# Nanobody design against an Aquificaceae DUF503 protein

The target was a DUF503 domain-containing protein from Aquificaceae.

Target sequence: MVVGVLMVELFMPENSSLKEKRYYMRSIKDRLRNQFNVSVAEIDHQDKWQRSSIAVVCAGSEYSYVQETLGKVRNFLDRNFPELIMSFKDKYLTPDM

Starting nanobody, numbered sequentially along the chain: QVQLVESGGGLAKPGGSLRLSCVATGTLSNVLAMGWYRQAPGKDRELVAEIFSGGKIIYADSVKGRFTISRDDAKNAVYLQMSDLKSEDTAVYYCNIVDFRVDSLSISRYNYWGQGTRVTVSS

In silico complex, binder last:
Amino acid sequence: MVVGVLMVELFMPENSSLKEKRYYMRSIKDRLRNQFNVSVAEIDHQDKWQRSSIAVVCAGSEYSYVQETLGKVRNFLDRNFPELIMSFKDKYLTPDM
Amino acid sequence: QVQLVESGGGLAKPGGSLRLSCVATGTLSNVLAMGWYRQAPGKDRELVAEIFSGGKIIYADSVKGRFTISRDDAKNAVYLQMSDLKSEDTAVYYCNIVDFRVDSLSISRYNYWGQGTRVTVSS
């Protein structure tokens, strides 16, 4: 079993209310969950309101499947939310292996 | 037990330059972002500059063209070259590093802050 984690860093632009942040984050999370076989968790930046992080997690039997799925997530985010996305960082785990 | 050690603050004249340095002690795993914030007396802490692991950089409008952020991944260090300093740049400058770790039981994001280094711009 392989578990992949894609950490996504976001920065909210100058149109910068907490209401707008909540809207964008909900839209991103819902679309990811609807289109990909992934779990999504938001990580709050309590002391930096314009910053958000999300963790996108994919589990599968094969490394290639997990890597391909997270690659598709990355491409989707770059295409649909390019102004919000600051960086991606991934890591893969092989539990009990 | 990551600690950020800032240096390079001090007194400058208008139009002068300073270079801030911040070096992390301890172990970082997957650095997502490094940056500088500042807080003037009676004001909220504000972003000055941030560099993300992918190379994207954000500057506050008030410092664009005057300040340059850079990083040295081998040293876990972030720098702020400040040029054309103005009295409005007087503040305590704080280093910030965001690190992400994955272990068998958790995904953890760590948000580290330095203690601050004072920059004073006056004639």
């Amino acid at each position: 079993m392989v578990v992949g984690v894609l950490m996504v860093e976001l920065f909210m632009p100058e149109n910068s209310s907490l209401k707008e942040k909540r809207y964008y984050m909900r839209s991103i999370k819902d679309r990811l969950r609807n289109q990909f076989n992934v779990s999504v968790a938001e990580i709050d930046h309590q002391d930096k309101w314009q910053r958000s992080s999300i963790a996108v997690v994919c589990a599968g039997s094969e490394y290639s499947y997990v890597q391909e799925t997270l690659g598709k997530v990355r491409n989707f985010l770059d295409r649909n939310f390019p102004e919000l996305i600051m960086s991606f960082k991934d890591k893969y785990l092989t539990p009990d292996m | 037990q990551v600690q950020l050690v800032e240096s390079g603050g001090g007194l400058a004249k208008p139009g002068g330059s300073l270079r801030l340095s911040c070096v992390a002690t301890g172990t970082l795993s997957n650095v997502l972002a490094m940056g500088w914030y500042r807080q003037a007396p009676g004001k909220d802490r504000e972003l000055v500059a941030e560099i993300f692991s992918g190379g994207k950089i954000i500057y506050a409008d008030s410092v664009k063209g005057r300040f340059t952020i850079s990083r040295d991944d081998a040293k876990n260090a972030v720098y702020l070259q400040m040029s054309d300093l103005k009295s409005e740049d007087t503040a305590v400058y704080y280093c910030n590093i965001v690190d992400f770790r994955v272990d068998s039981l958790s995904i953890s994001r760590y948000n580290y802050w330095g203690q601050g280094t004072r920059v004073t711009v006056s004639s």

Nothing here was measured: all structures and all effects on binding are computed predictions.

## CDR2 and the hydrophobic contacts of CDR1 and CDR3

The binder carrying Gly54 to Asn and Lys56 to Arg, both in CDR2, was predicted to engage the target far less strongly than the starting design. Gly54 had only grazed target Ser87, while Lys56 had hydrogen-bonded to the backbone of target Ile85 and lain against Met86. The mutant had no reliable pose to show what became of these contacts, so the starting nanobody remained the working design.

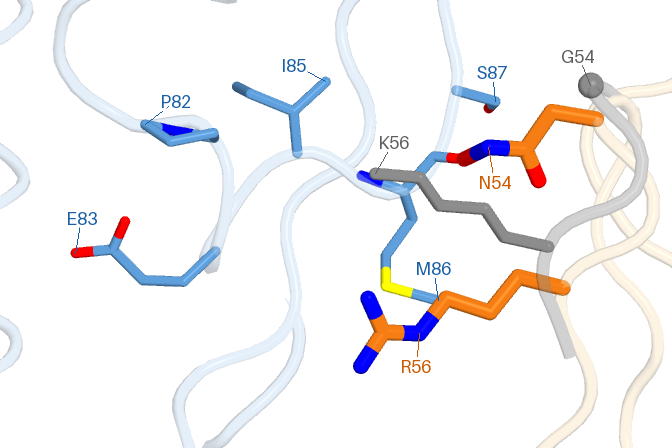
Gly54 to Asn and Lys56 to Arg near target Ile85, Met86 and Ser87, with old side chains gray, new ones orange and target residues blue. In every panel, a dashed line is a polar contact in that particular model; the text counts only contacts that most of the models share.

Introducing Leu32 to Phe in CDR1 and Phe100 to Tyr in CDR3 brought a steep decline in predicted binding. Both original residues had rested on target Met7 and Lys89, and Leu32 also on Glu9. Extra bulk may have crowded this shared patch, but the mutant could not be placed with confidence.

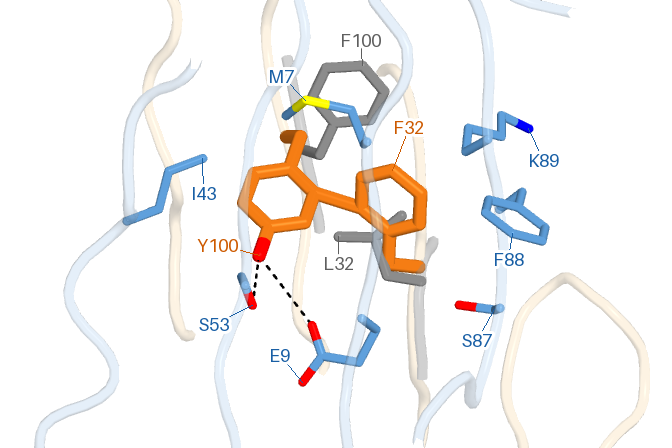
Leu32 to Phe and Phe100 to Tyr beside target Met7, Glu9 and Lys89.

## CDR3 near target His45 and Lys48

Arg109 to His with Asn111 to Ser was predicted to improve binding. Arg109 had lain against target Ile43 and His45, hydrogen-bonding to the latter; the shorter His kept Ile43 and bonded to target Ser53 instead. Ser111 gave up the hydrogen bond from Asn to target Lys48. Elsewhere, binder Phe52 reached target Phe11 and binder Phe100 reached target Lys91. Removing a positive charge may have suited this lysine-rich face, though neither mutation was tested alone. Both entered the working design.

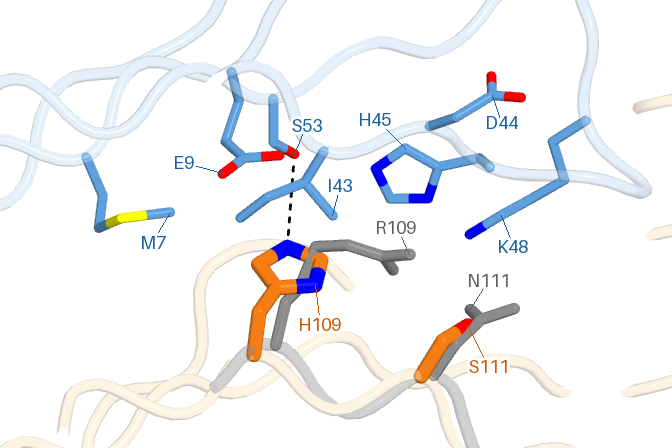
Arg109 to His and Asn111 to Ser among target Ile43, His45, Lys48 and Ser53.

## CDR2 and its neighbors around target Met86

The Phe52 to Val mutant was predicted to bind much less strongly than the working design. The CDR2 ring had spanned target Glu9, Phe11, Arg51 and Met86, and with Val no dependable pose emerged. A short, branched side chain presumably could not cover so broad a surface.

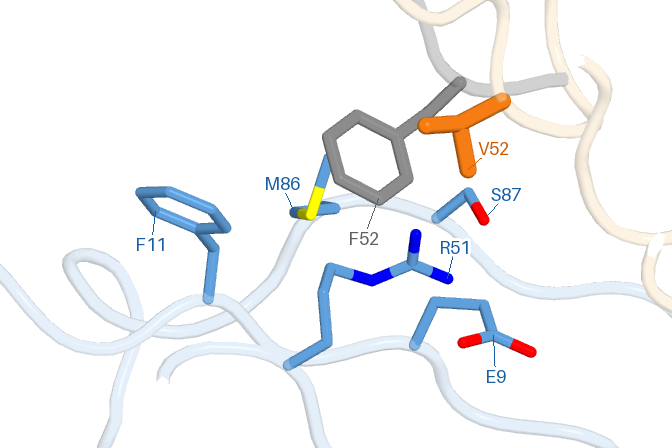
Phe52 to Val facing target Glu9, Phe11, Arg51 and Met86.

With Leu32 to Ser and Phe52 to Tyr came a large drop in computed binding. Ser32 kept target Glu9 but lost Met7 and Lys89, while Tyr52 kept target Glu9 and Met86 but lost Phe11 and Arg51. Hydrogen bonds from binder Ser53 to target Ser87 and from binder Asn96 to target Lys48 also disappeared. Both sites had become more polar, and either could have been responsible.

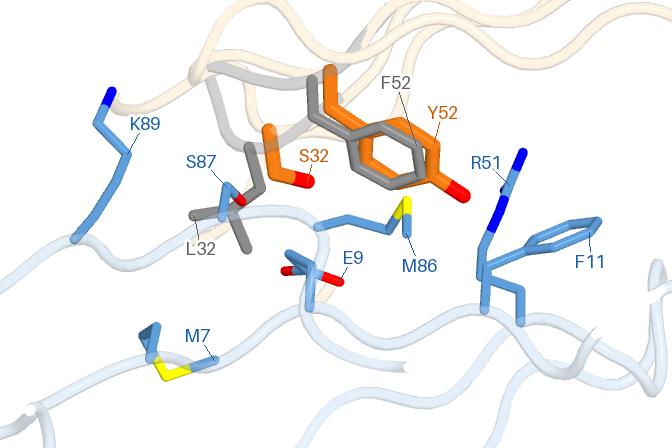
Leu32 to Ser and Phe52 to Tyr near target Met7, Glu9, Met86 and Lys89.

Gly54 to Asn alone made little difference to predicted binding. Asn settled against target Ser87 and hydrogen-bonded to the Met86 backbone, but binder Ser53 lost its bond to target Ser87 and binder Phe52 left target Phe11. The gains and losses seemed to cancel, and Gly was kept. This cast suspicion on Arg56 in the first mutant, although the background had since changed.

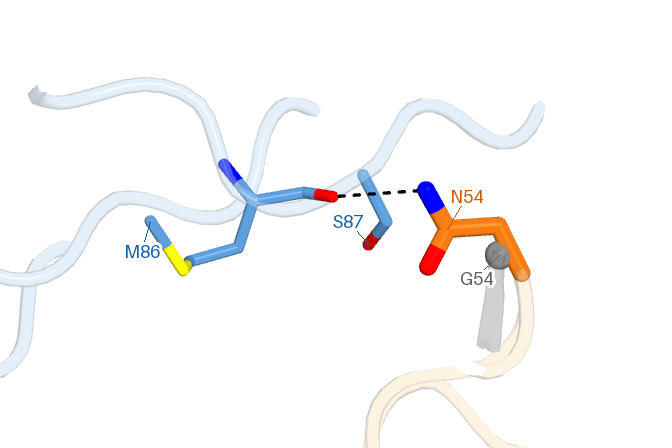
Gly54 to Asn next to target Met86 and Ser87.

The mutant combining Glu50 to Gly and Phe100 to Tyr was modelled as engaging the target far more weakly than the working design. Glu50 in CDR2 had formed a salt bridge with target Arg51, which Gly cannot do, and Phe100 had covered target Met7, Lys89 and Lys91. No credible pose was found. Tyr100 had now appeared in two such mutants, each time with another plausible cause.

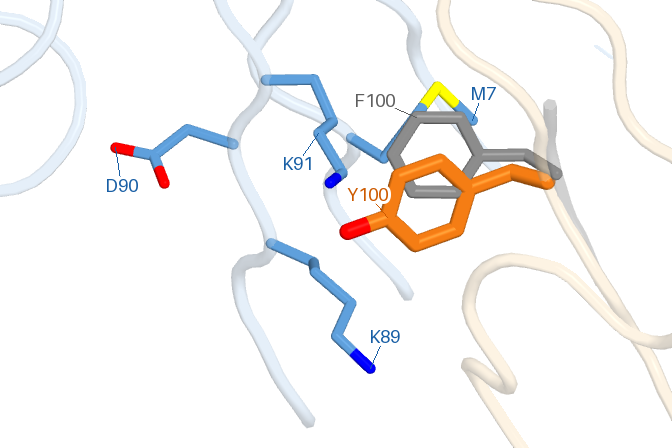
Phe100 to Tyr, laid onto the earlier design's pose, with target Met7, Lys89, Asp90 and Lys91.

Introducing Phe52 to Ile led to a sharp fall in predicted binding. The ring's contacts with target Glu9, Phe11, Arg51 and Met86 gave way to an uncertain pose. Since Ile is strongly hydrophobic, the position appeared to need size and flat shape as well.

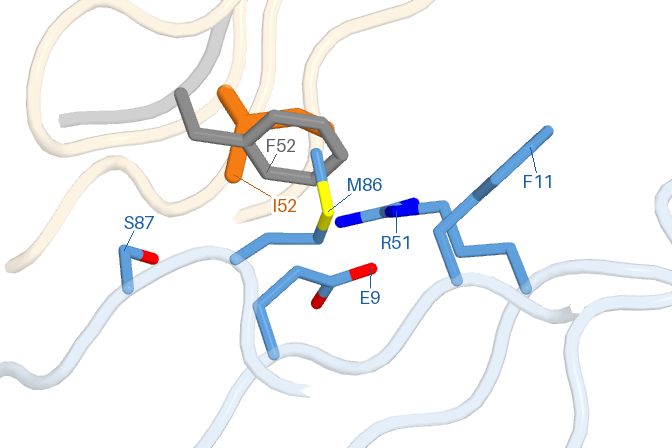
Phe52 to Ile against target Glu9, Phe11, Arg51 and Met86.

## Target Lys89 and Lys91, and the CDR2 edge

Asn30 to Asp in CDR1, together with Phe100 to Trp, was expected to strengthen binding. Asn30 had merely brushed target Lys89 and Lys91, whereas Asp lay against both and formed salt bridges with them. Trp100 kept the Phe contacts and extended to target Val5 and Asp90, and binder His109 gained target Met7. Complementary charge and a wider ring could each have helped. Both mutations were carried forward.

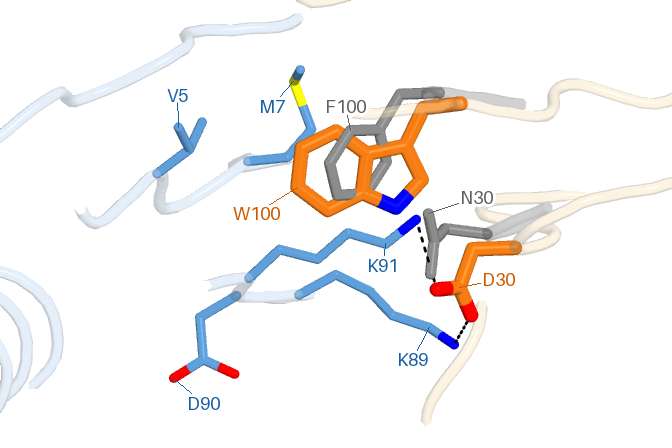
Asn30 to Asp and Phe100 to Trp with target Val5, Met7, Lys89, Asp90 and Lys91.

The mutant with Lys56 to Ser and Ser111 to Leu was expected to bind less strongly than the working design. Ser56 hydrogen-bonded to the backbone of target Met86 instead of Ile85 and no longer packed against Met86. Leu111 traded a faint touch on target Lys48 for contact with His45. That gain apparently did not offset the shortened side chain at 56, though the effects were not separated.

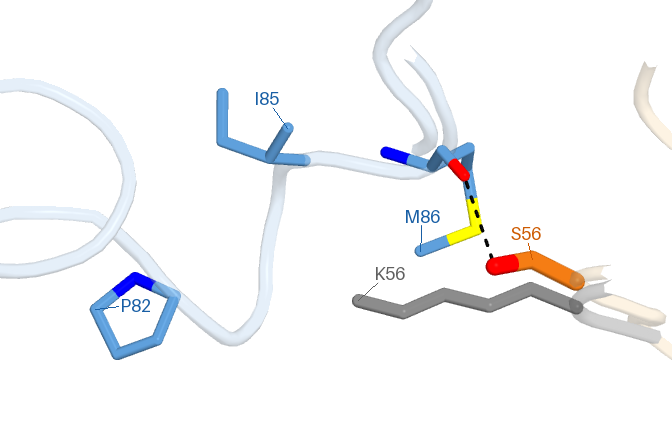
Lys56 to Ser beside target Pro82, Ile85 and Met86.

Making Asp30 to Asn and Val102 to Ser produced a large decline in modelled binding. Asn30 still touched target Lys89 but lost both salt bridges. In CDR3, Ser102 stayed against target Lys91, as Val had, and added a hydrogen bond to it. A neutral hydrogen bond was likely a poor exchange for the charge pairs and a hydrophobic side chain.

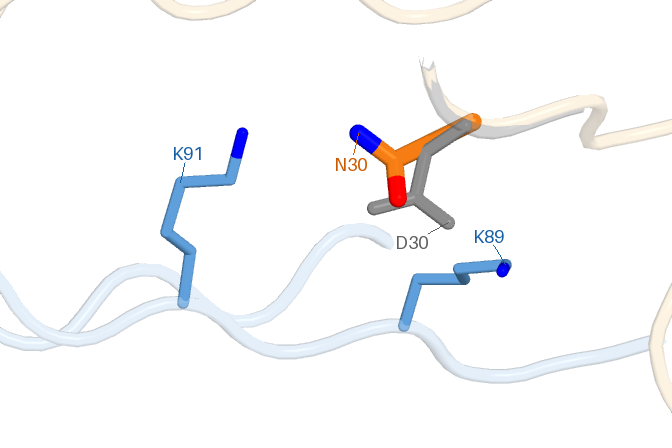
Asp30 to Asn facing target Lys89 and Lys91.

Asp30 to Gln with Ile107 to Leu was predicted to impair binding. Gln30 lay against target Lys89 and Lys91 without salt bridges, and Leu107 in CDR3 touched target Val5 just as Ile had. Binder His109 shifted toward target His45, losing Met7 and its bond to Ser53. The result again suggested that charge mattered at position 30, but the His109 shift may have contributed.

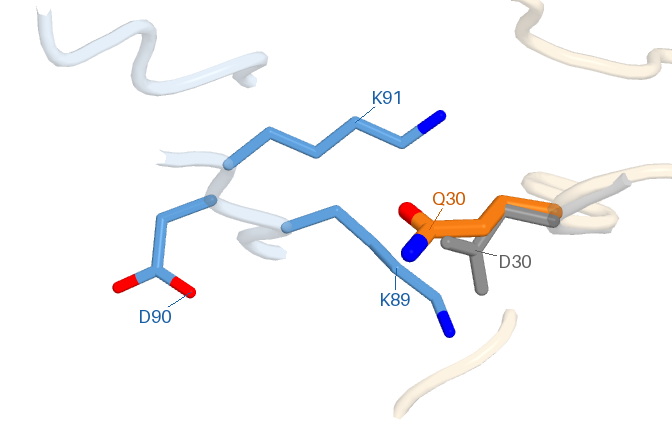
Asp30 to Gln alongside target Lys89, Asp90 and Lys91.

The binder with Ala33 to Tyr in CDR1 and Lys56 to Ile was predicted to hold the target much less strongly than the working design. Ala33 had scarcely reached target Arg51, and Tyr leaned on target Glu9 instead. Ile56 kept target Met86 but could not supply the hydrogen bond to the Ile85 backbone. Binder framework residue Asp61 also lost target Glu14, so the nanobody may have shifted.

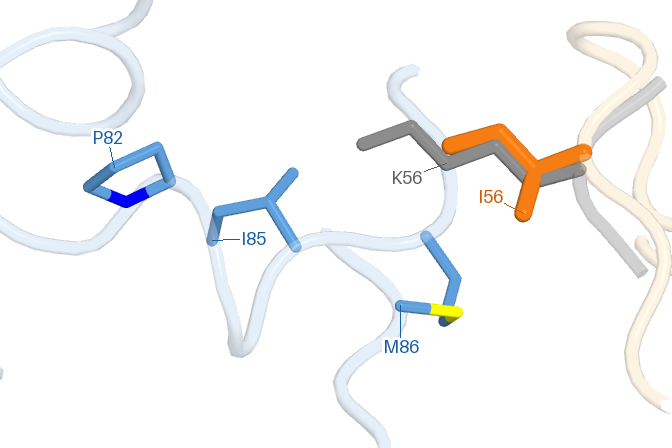
Lys56 to Ile near target Pro82, Ile85 and Met86.

Introducing Lys56 to Glu and Asn96 to Gln gave a marked loss of computed binding. Glu56 stayed on target Met86, but a carboxylate cannot donate a hydrogen bond to a backbone carbonyl, and the Ile85 bond went. In CDR3, the longer Gln96 found no stable partner, where Asn had bonded to target Lys48. Framework contacts also rearranged, with binder Asp61 leaving target Glu14 and binder Trp113 leaving target Lys48.

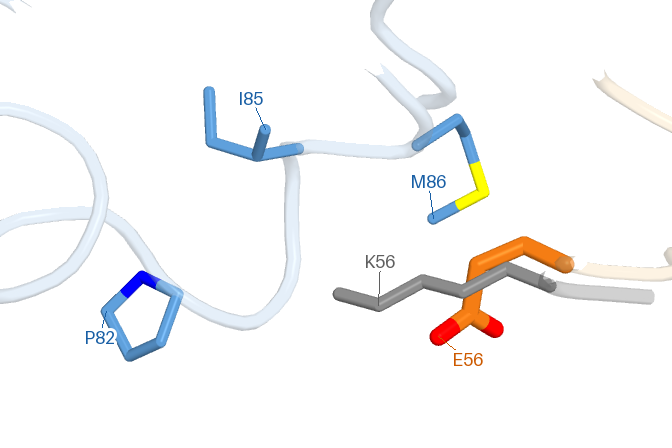
Lys56 to Glu with target Pro82, Ile85 and Met86.

## The surface from target Glu9 to Met86

Phe52 to Thr severely weakened modelled binding. Thr touched target Met86 and Ser87 but no longer reached Glu9 or Arg51, and new contact between binder Glu50 and target Met86 did not appear to compensate. As with Val and Ile, a branched side chain seemed unable to replace the ring.

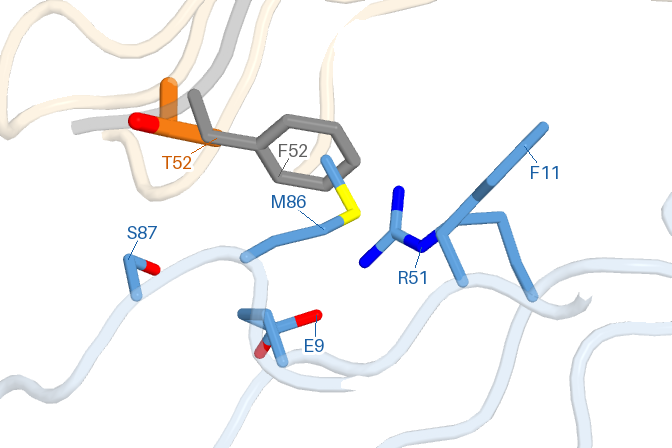
Phe52 to Thr among target Glu9, Arg51, Met86 and Ser87.

The mutant with Leu32 to Val and Phe52 to Met was predicted to engage the target far less strongly than the working design. Val32 fell short of target Met7, and Met52 kept target Glu9 and Met86 but lost Arg51. Binder Asp30 also lost its salt bridge to target Lys89, and binder Trp100 its contact with that lysine. Trimming these hydrophobic residues may have unsettled their neighbors.

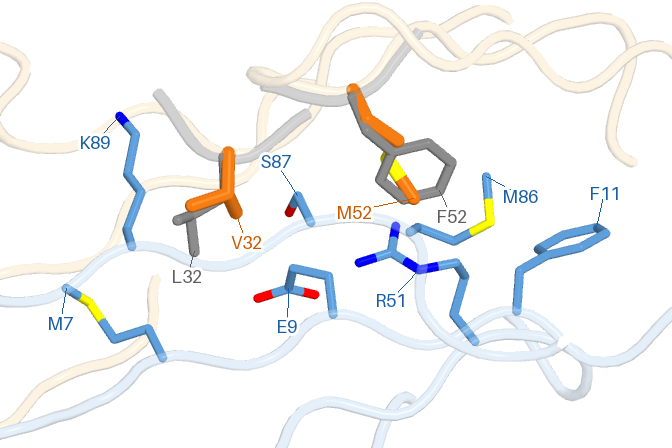
Leu32 to Val and Phe52 to Met by target Met7, Glu9, Arg51, Met86 and Lys89.

## Polar positions and the CDR3 tip

Introducing Ser111 to Asp brought an improvement in predicted binding. Ser had hardly touched target Lys48, whereas Asp formed a salt bridge with it and a hydrogen bond to target His45. Binder Val102 also gained target Val5. As the only mutation, Asp111 could be credited directly, most likely for placing a negative charge beside the lysine. It joined the working design.

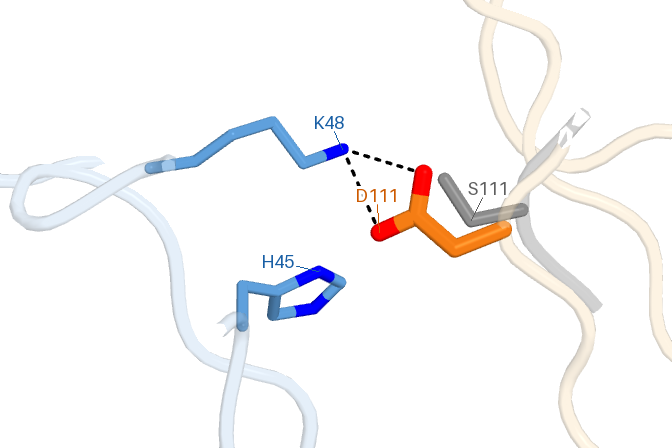
Ser111 to Asp with target His45 and Lys48.

Asp30 to Pro with Ile107 to Thr was expected to impair binding greatly. Pro30 kept only a contact with target Lys89, without salt bridges, and may have constrained CDR1. The smaller, polar Thr107 left target Val5 and just grazed Met7. Binder Leu32 and Val102 also lost target Met7 and Val5, respectively, so both charge pairing and hydrophobic cover were reduced.

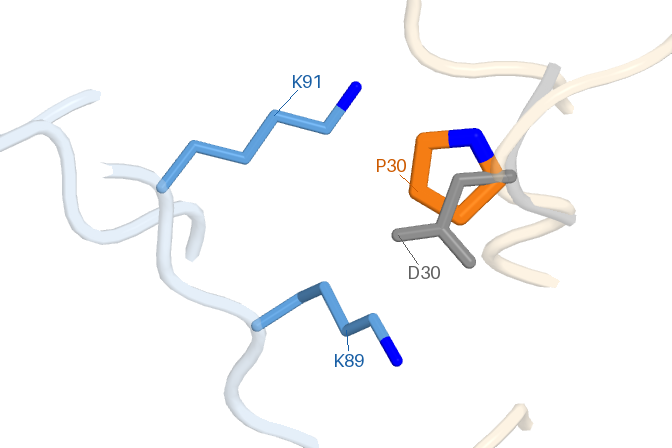
Asp30 to Pro next to target Lys89 and Lys91.

The mutant with Asn96 to Glu and Val102 to Lys was computed to bind less strongly than the working design. Glu96 turned the hydrogen bond with target Lys48 into a salt bridge. Lys102, however, gave up target Val5 and Leu93 and hardly touched Lys91, whose charge it shared, while binder Ile107 also left Val5. The lost packing plausibly outweighed the new charge pair, though Glu96 was never tested alone.

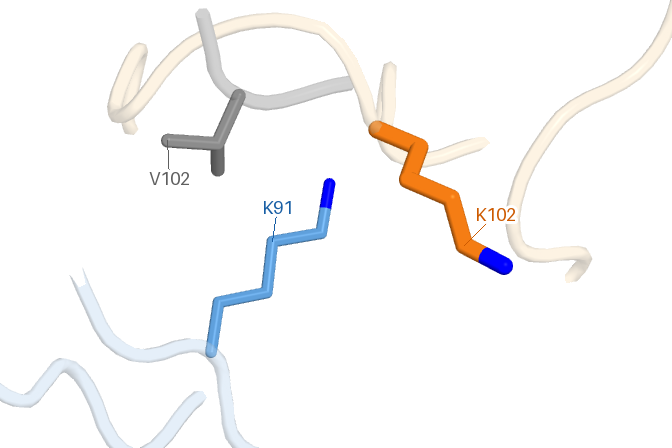
Val102 to Lys near target Lys91, with the old binder laid onto the new pose.

## The interface as a whole

The best design carried Asn30 to Asp, Phe100 to Trp, Arg109 to His and Asn111 to Asp, the last by way of Ser. It had a confidently modelled interface and was predicted to bind far better than the starting nanobody.

Final sequence: QVQLVESGGGLAKPGGSLRLSCVATGTLSDVLAMGWYRQAPGKDRELVAEIFSGGKIIYADSVKGRFTISRDDAKNAVYLQMSDLKSEDTAVYYCNIVDWRVDSLSISHYDYWGQGTRVTVSS

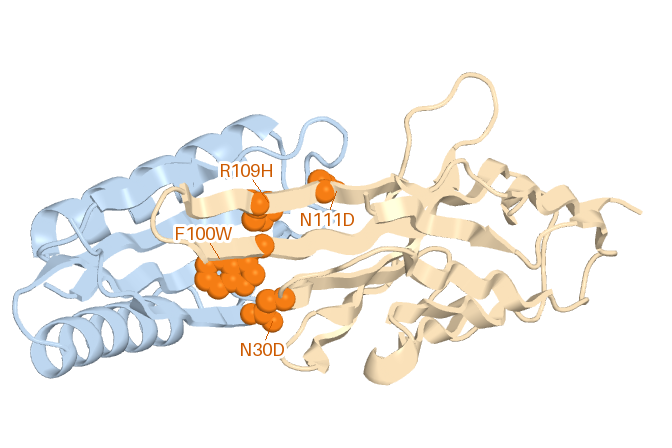
The whole final complex, with the target pale blue, the binder pale orange and side chains that differ from the start as orange spheres.

The predictions favored acidic binder residues opposite the target's basic ones: Asp30 at Lys89 and Lys91, Asp111 at Lys48, and the original Glu50 at Arg51. Only Asp111 was isolated, but every mutant that removed the charge at 30 or 50 fared worse.

They also favored broad hydrophobic cover of the target's strands. The clearest requirement was binder Phe52 over target Glu9, Arg51 and Met86. Binder Leu32, Trp100, Val102 and Ile107 together covered target Val5, Met7, Leu93 and the stems of Lys89 and Lys91. Around them, the preferred polar residues were binder Lys56 for the target Ile85 backbone, binder Asn96 for target Lys48, and binder His109 for target Glu9 and Ser53.

The predictions argued most directly against small or branched residues at binder position 52. On the weaker evidence of paired mutations, they also disfavored neutral residues at 30, smaller or polar ones at 32, 102 and 107, Tyr at 100, and replacing Lys56.